How does a small protein hold on to a surface where greasy side chains, exposed backbone and flexible, charged lysines all lie side by side? That is the problem posed by our site, on a ubiquitin-like domain-containing protein from the Agaricomycotina fungi. Every structure and every verdict on binding here comes from computation, with no experimental measurement behind it.

Here is the target: MAEDPTQSVKAENNTGDNAPINVKVVSSSGDEVFFKIKRNTKLSKLQGAYANKVGKDVASIRFLYDGNRINEDDTPSSLDMEDNDTIDVMVEQVGGSTLLVHQYHHYR

And here is the starting design, a 93-residue minibinder: SEEEEKKNEEFLKELLKIDDPDEIFFKVQLKILQLPESLELTRGAAIIAREKRSFSALKWLYDLYEDDDDPEYPKVVKKALEEYLEEVKEENQ

Predicted complex (target, then binder):
Amino acid sequence: MAEDPTQSVKAENNTGDNAPINVKVVSSSGDEVFFKIKRNTKLSKLQGAYANKVGKDVASIRFLYDGNRINEDDTPSSLDMEDNDTIDVMVEQVGGSTLLVHQYHHYR
Amino acid sequence: SEEEEKKNEEFLKELLKIDDPDEIFFKVQLKILQLPESLELTRGAAIIAREKRSFSALKWLYDLYEDDDDPEYPKVVKKALEEYLEEVKEENQ
Repeated sequence: MAEDPTQSVKAENNTGDNAPINVKVVSSSGDEVFFKIKRNTKLSKLQGAYANKVGKDVASIRFLYDGNRINEDDTPSSLDMEDNDTIDVMVEQVGGSTLLVHQYHHYR
Repeated sequence: SEEEEKKNEEFLKELLKIDDPDEIFFKVQLKILQLPESLELTRGAAIIAREKRSFSALKWLYDLYEDDDDPEYPKVVKKALEEYLEEVKEENQ
């Protein structure tokens, strides 16, 4: 068994830090959608896929990680996400939900 | 694993049944980040998106993989995108 038959892409460069992680997106109703993304994938792609799945405009959905809004250029790497981490979603509503989001992140 | 490959193959077979380019994009966007990642899945999705004339799916796949650490991913998507653009150019002549 002296020869490794593969001289394919240097997988060792990709397996550790580039392996996909599982990310669970949880709605306020408790519904869950699971994604498999690489650590350098822009989370905006996940946001678009989620909005597509639930049939809503992505602009009407607020995506939170550790209580913080996810920004356009964020990746799992930039947020230091781990495998099986959770993203929480909230649908923008008139009134209470808006106030809660603005104040909750600041104090907690 | 064989179970993961079967999931990916079933998805690709589903795509082949779709003729509407917008539905191709819808399905690719919906599923590609939920399926086990593989180069064969990415290549198959890109080839089908080209055959079904879904520029939106091709562009989405290209944007997704252009910075991938594995250079084979952007390579297979870019090839399909370039072939699509050549086919469109030839049809307009």

The binder's second helix lies across a strand and a helix of the target. Its Phe26, Gln29 and Leu30 meet the target's helix around Ala49, Asn52 and Lys53, while its Leu33 and Gln34 reach the strand at target Phe35. From the binder's fourth helix, Trp60 and Leu64 lean on target Lys45, and acidic loop residues pair with target Lys38. Each step makes one or more swaps in the best design so far, which we call the incumbent.

We begin with Tyr73Asp, and the predicted affinity of the binder for the target falls sharply. Tyr73, in the binder's fifth helix, only grazes target Lys38, yet the variant has no reliable bound position. So faint a contact does not explain the loss.

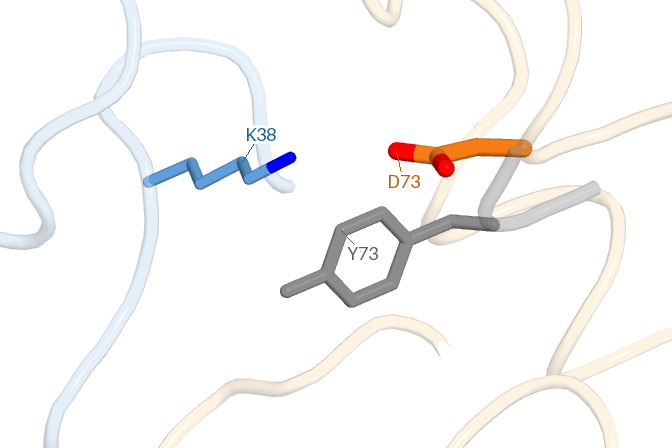
Tyr73Asp beside target Lys38, with the old side chain in gray, the new one in orange and the target in blue. In every panel, a dashed line is a polar contact in that particular model; the text follows the consensus of the predictions, so the two can differ.

The Leu33Gln variant's affinity is estimated to be lower than the incumbent's. The binder's Leu33 nestles against target Phe35, Ile37 and Lys45, and its backbone hydrogen-bonds to that of target Lys36. With glutamine, no convincing complex emerges, presumably because a polar amide is costly to bury among those side chains.

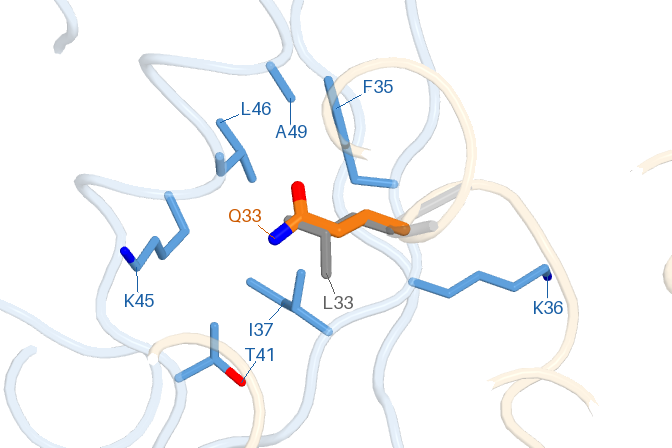
Leu33Gln, overlaid on the earlier pose, among target Phe35, Lys36, Ile37 and Lys45.

The Leu35Asp variant is predicted to bind more tightly than the incumbent, and takes its place. The leucine, in a binder loop, merely brushes target Lys36, and the aspartate has no lasting partner. Next door, binder Pro36 settles against target Lys36 and Lys38, although some packing on target Phe35, Lys38 and Lys45 is lost elsewhere. The benefit may come from how the loop sits.

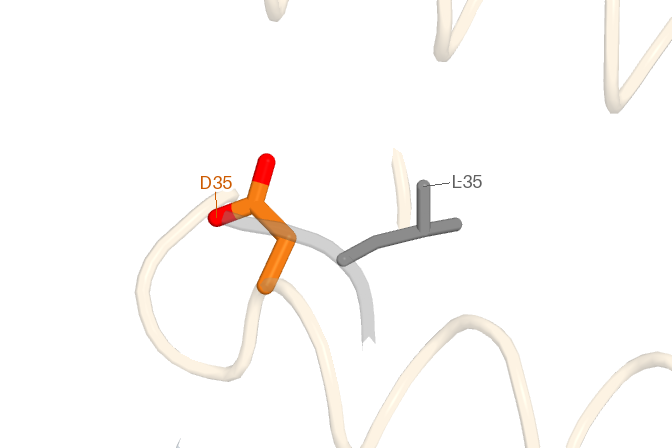
Leu35Asp, with no target residue near enough to draw.

What Leu30Ala/Leu33Glu does to modelled binding is weaken it severely. In the incumbent, Leu30 rests on target Ala49 and Lys53, and Leu33 on target Phe35 and Ile37. The variant cannot be placed with confidence. Shrinking one leucine and charging the other could both hurt, and we cannot divide the blame.

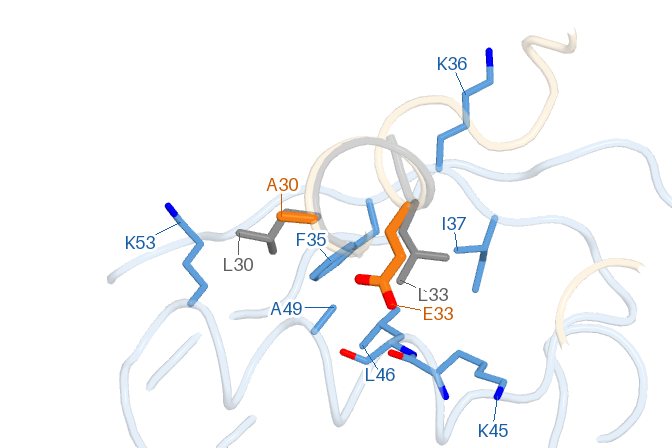
Leu30Ala/Leu33Glu, overlaid on the earlier pose, with target Phe35, Ile37, Ala49 and Lys53.

Gln29Tyr is predicted to weaken binding greatly. The binder's glutamine lies against target Ala49 and hydrogen-bonds to target Asn52, whereas the tyrosine variant finds no dependable pose. A rigid ring may be too bulky this close to the target's helix.

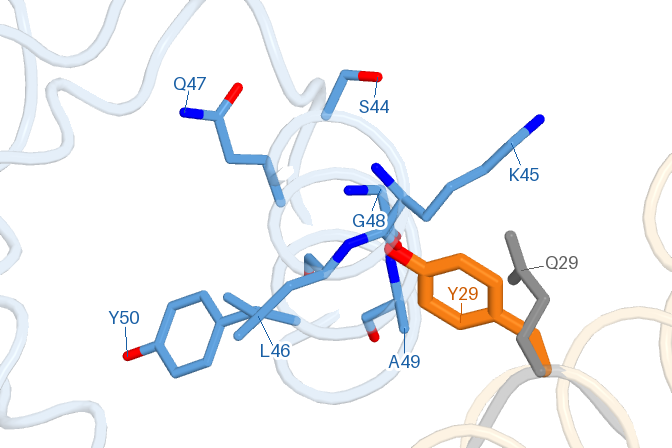
Gln29Tyr, overlaid on the earlier pose, facing target Lys45, Gly48 and Ala49.

For Glu37Asp/Tyr73Ile, binding is expected to improve, and both swaps are carried forward. In the incumbent's loop, Glu37 just rests on target Pro20. The shorter aspartate keeps that contact and adds a salt bridge to target Lys38. Binder Asp68 also packs against that lysine, while binder Leu33 slips off target Ile37. Neither residue at binder position 73 holds a steady contact. The salt bridge is a tempting explanation, but the swaps are not tested separately.

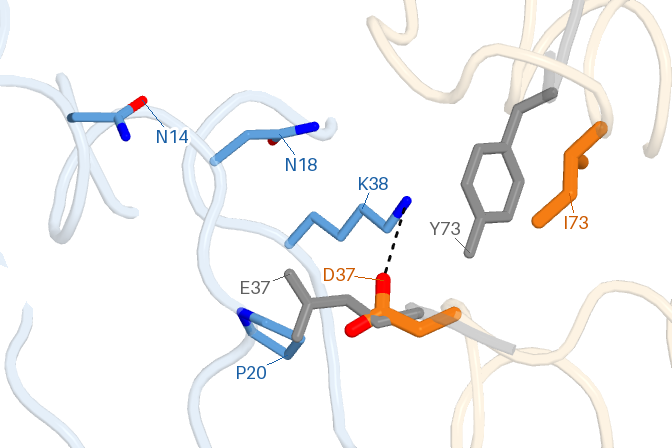
Glu37Asp/Tyr73Ile with target Asn18, Pro20 and Lys38.

With Asp35Asn, the computed affinity rises, giving us a new incumbent. The aspartate has no stable partner, and the neutral amide only skims target Lys36, so the effect looks indirect. Binder Leu33 regains target Ile37, and binder Gln34 now hydrogen-bonds to the backbone of target Phe34. Some packing on target Ala49, Pro20 and Lys38 goes, but a closer fit along the strand plausibly outweighs it.

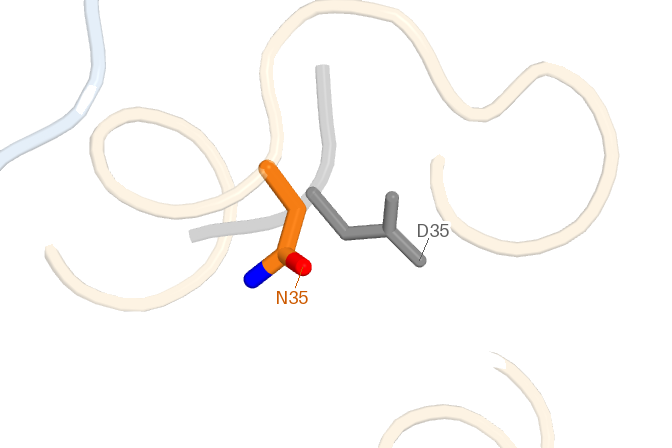
Asp35Asn, with no target residue within drawing range.

The Leu33Ile variant's affinity is estimated to be far below the incumbent's. Isoleucine still touches target Phe35 and Lys45 and picks up Ala49, but it loses target Ile37 and the backbone hydrogen bond to Lys36. Binder Leu30 also leaves target Phe35. These side chains are isomers, which points to shape: isoleucine branches at the beta carbon, right beside the backbone.

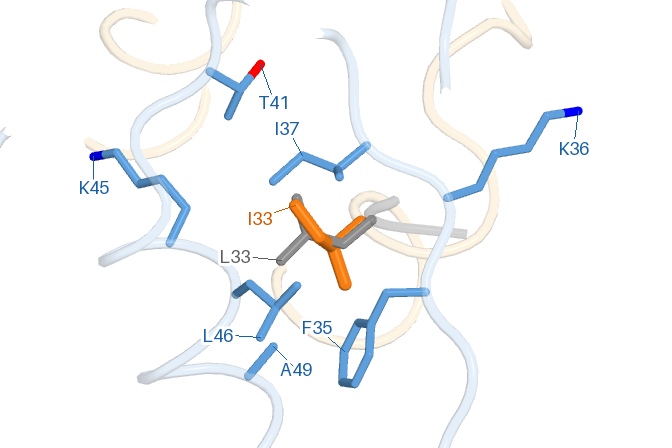
Leu33Ile among target Phe35, Lys36, Ile37, Lys45 and Ala49.

The complex with the Asp37Phe variant is modelled as much looser than the incumbent's. The binder's loop trades its salt bridge to target Lys38 for a ring against target Pro20, and binder Pro36 loses its own contact with that proline. The new packing seems a poor substitute for the charge pair.

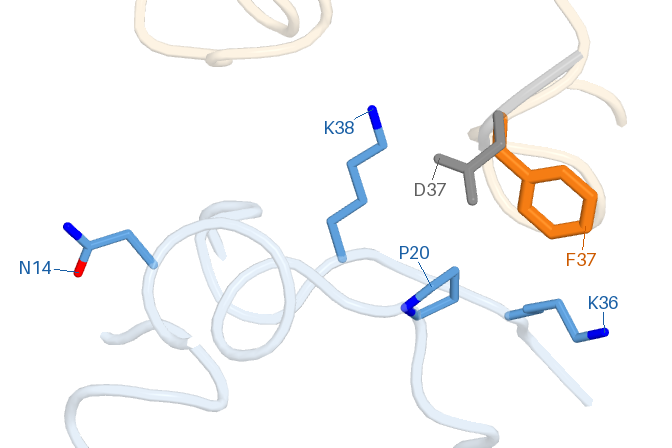
Asp37Phe near target Pro20, Lys36 and Lys38.

What Phe26Pro does to predicted binding is strengthen it, so the proline stays. Both residues, in the binder's second helix, lie against target Asn52, and nothing else shifts at the interface. Proline restricts the backbone and might influence how the helix sits, but the contacts leave this gain unexplained.

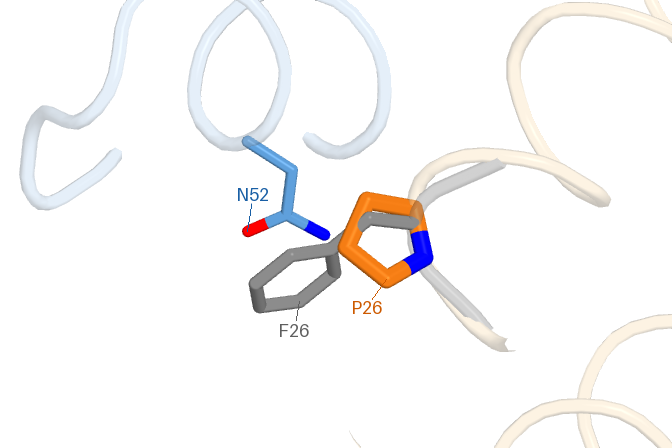
Phe26Pro beside target Asn52, with the old binder overlaid on the new pose.

Asp67His leaves computed binding essentially unchanged, and the incumbent stands. This binder loop position goes from a glancing contact with target Asn40 to no persistent contact, so there appears to be little at stake.

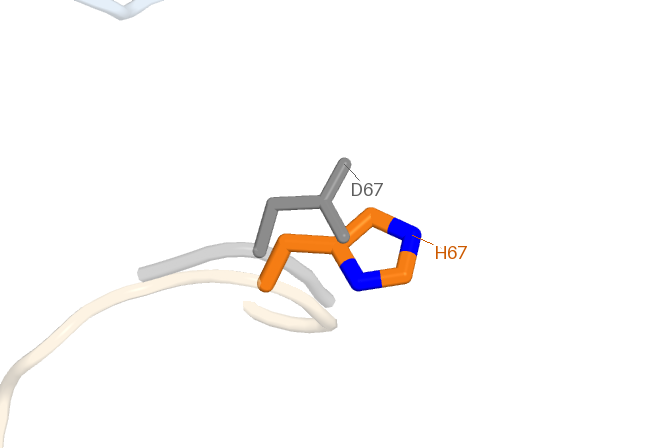
Asp67His, with no target residue close enough to show.

For Leu33Ile, now in the design carrying Pro26, binding is expected to deteriorate badly. This time isoleucine retains target Phe35, Ile37 and Lys45 and adds Ala49, yet the backbone hydrogen bond to target Lys36 again disappears. So does the salt bridge from binder Asp37 to target Lys38. Touching the same neighbours is apparently not enough.

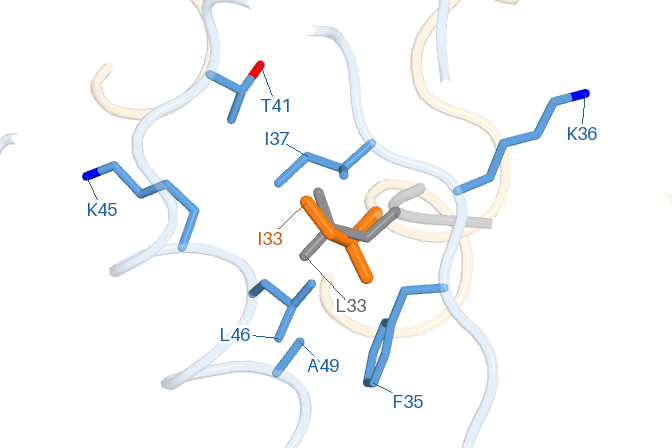
Leu33Ile with target Phe35, Lys36, Ile37, Lys45 and Ala49.

With Lys27Arg, the predicted affinity stays about where it was, and we keep the lysine. Although this position is on the binder's second helix, neither side chain engages the target consistently, and the positive charge is conserved.

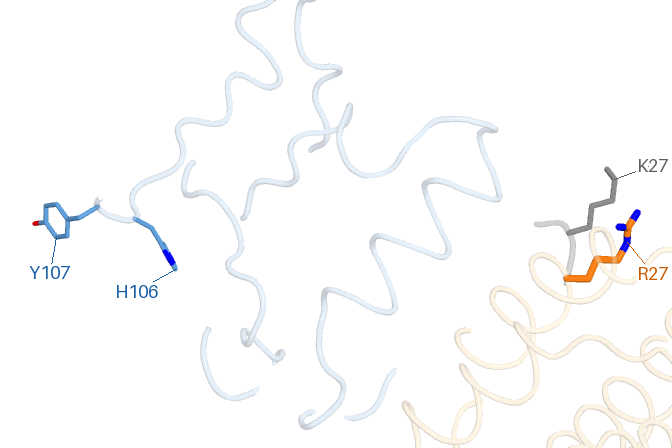
Lys27Arg with target His106 and Tyr107.

The Leu30Asp/Leu33Ile variant's affinity is estimated to be far lower than the incumbent's. Both binder leucines normally press on target Phe35, with Leu30 also against target Lys53, and without them no trustworthy pose appears. Leu33Ile is already damaging alone, so this step says little about the aspartate.

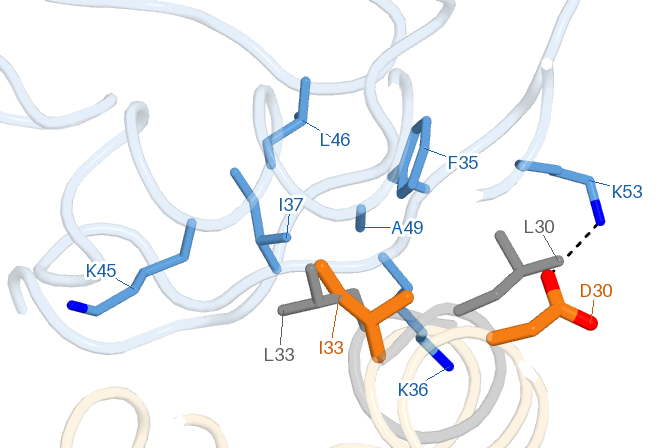
Leu30Asp/Leu33Ile with target Phe35, Ile37, Lys45 and Lys53.

With Leu30Asp alone, the complex is predicted to hold together much less tightly than the incumbent's. The aspartate forms a salt bridge with target Lys53 but gives up target Phe35. Binder Leu33 also loses target Ile37 and Lys45, and binder Trp60 comes off that same lysine. A new charge pair, it seems, cannot pay for disrupted nonpolar packing.

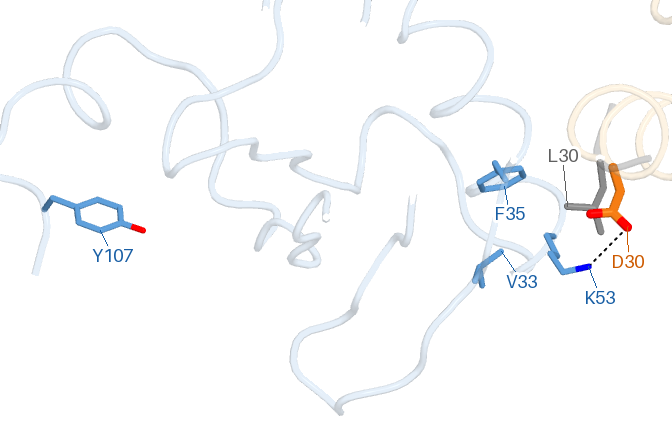
Leu30Asp with target Val33, Phe35 and Lys53.

What Gln34Phe does to computed binding is weaken it drastically. The binder's glutamine hydrogen-bonds to the backbone of target Phe34, which a phenyl ring cannot do, and the variant has no well-defined pose. The missing bond, the added bulk or both may be responsible.

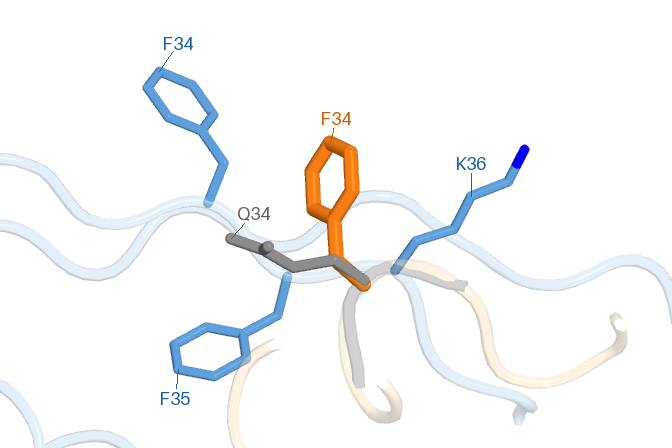
The binder's Gln34Phe, overlaid on the earlier pose, beside target Phe34, Phe35 and Lys36.

Leu33Val strongly weakens predicted binding. Valine keeps target Phe35 and the backbone hydrogen bond to Lys36, but exchanges target Ile37 and Lys45 for Ala49. Losing that hydrogen bond therefore cannot explain every setback here. More likely, leucine's reach and unbranched beta carbon let it satisfy packing and backbone pairing together.

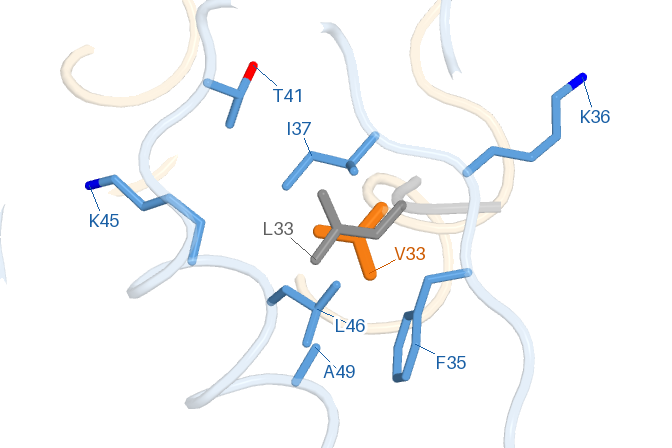
Leu33Val among target Phe35, Lys36, Ile37, Lys45 and Ala49.

For Gln29Val/Pro36Glu, binding is expected to deteriorate steeply. Valine stays on target Ala49 but cannot keep the hydrogen bond to target Asn52. The glutamate gives up proline's contact with target Pro20, lies along target Ile37, Lys38 and Thr41, and hydrogen-bonds to that threonine and the nearby backbone. Meanwhile binder Asp37 loses its salt bridge. Either swap could be at fault, and a busier interface need not be a better one.

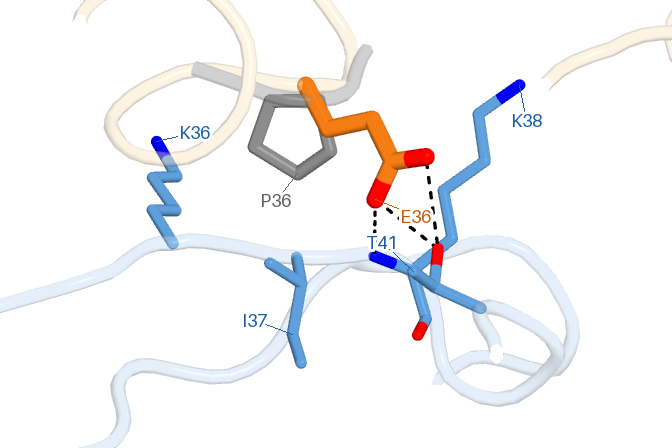
Pro36Glu with target Lys36, Ile37, Lys38 and Thr41, the old binder overlaid on the new pose.

With Glu14Lys/Leu30Phe, the modelled affinity stays roughly where it was, so neither swap is kept. Position 14, in the binder's first helix, has no regular target partner either way. Phenylalanine preserves leucine's contacts with target Phe35 and Lys53 and extends to target Val33, suggesting room for a larger nonpolar group.

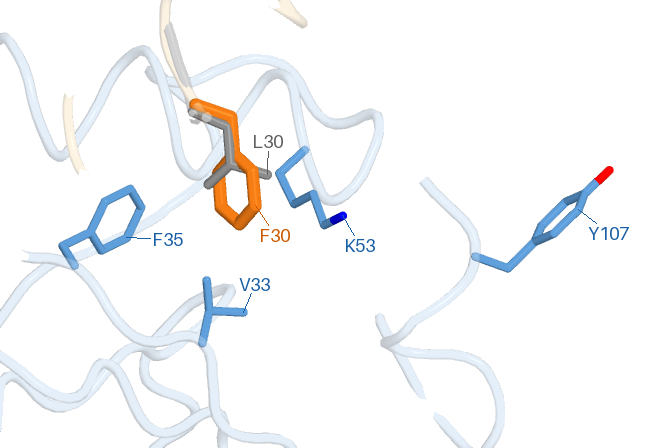
Leu30Phe with target Val33, Phe35 and Lys53.

The best design overall carries Phe26Pro/Leu35Asn/Glu37Asp/Tyr73Ile and is predicted to bind far better than the start, with a confidently modelled interface. Its sequence is: SEEEEKKNEEFLKELLKIDDPDEIFPKVQLKILQNPDSLELTRGAAIIAREKRSFSALKWLYDLYEDDDDPEIPKVVKKALEEYLEEVKEENQ

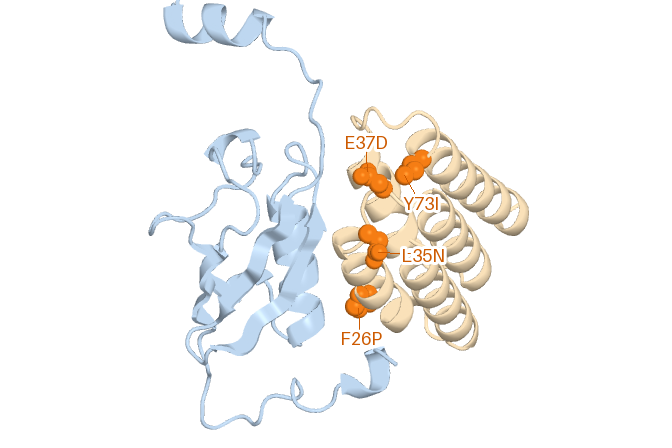
The whole final complex, with the target in pale blue, the binder in pale orange and the side chains that differ from the start as orange spheres.

So what does this target want? The predictions favor a nonpolar centre on the binder's second helix. That means leucine at 33, against target Phe35, Ile37 and Lys45, and leucine or perhaps phenylalanine at 30. On either side they favor glutamines, at 29 for target Asn52 and at 34 for the strand's backbone. Proline is preferred to phenylalanine at 26, for reasons that remain unclear.

In the binder's following loop, they favor asparagine at 35 and an aspartate at 37 that pairs with target Lys38. The best design also retains its own Pro36, Trp60, Leu64 and Asp68 at the interface, though none is tested alone.

What the predictions disfavor is a polar or beta-branched residue at binder position 33, aspartate at 30 or 73, and aromatic rings in place of the polar side chains at 29, 34 and 37.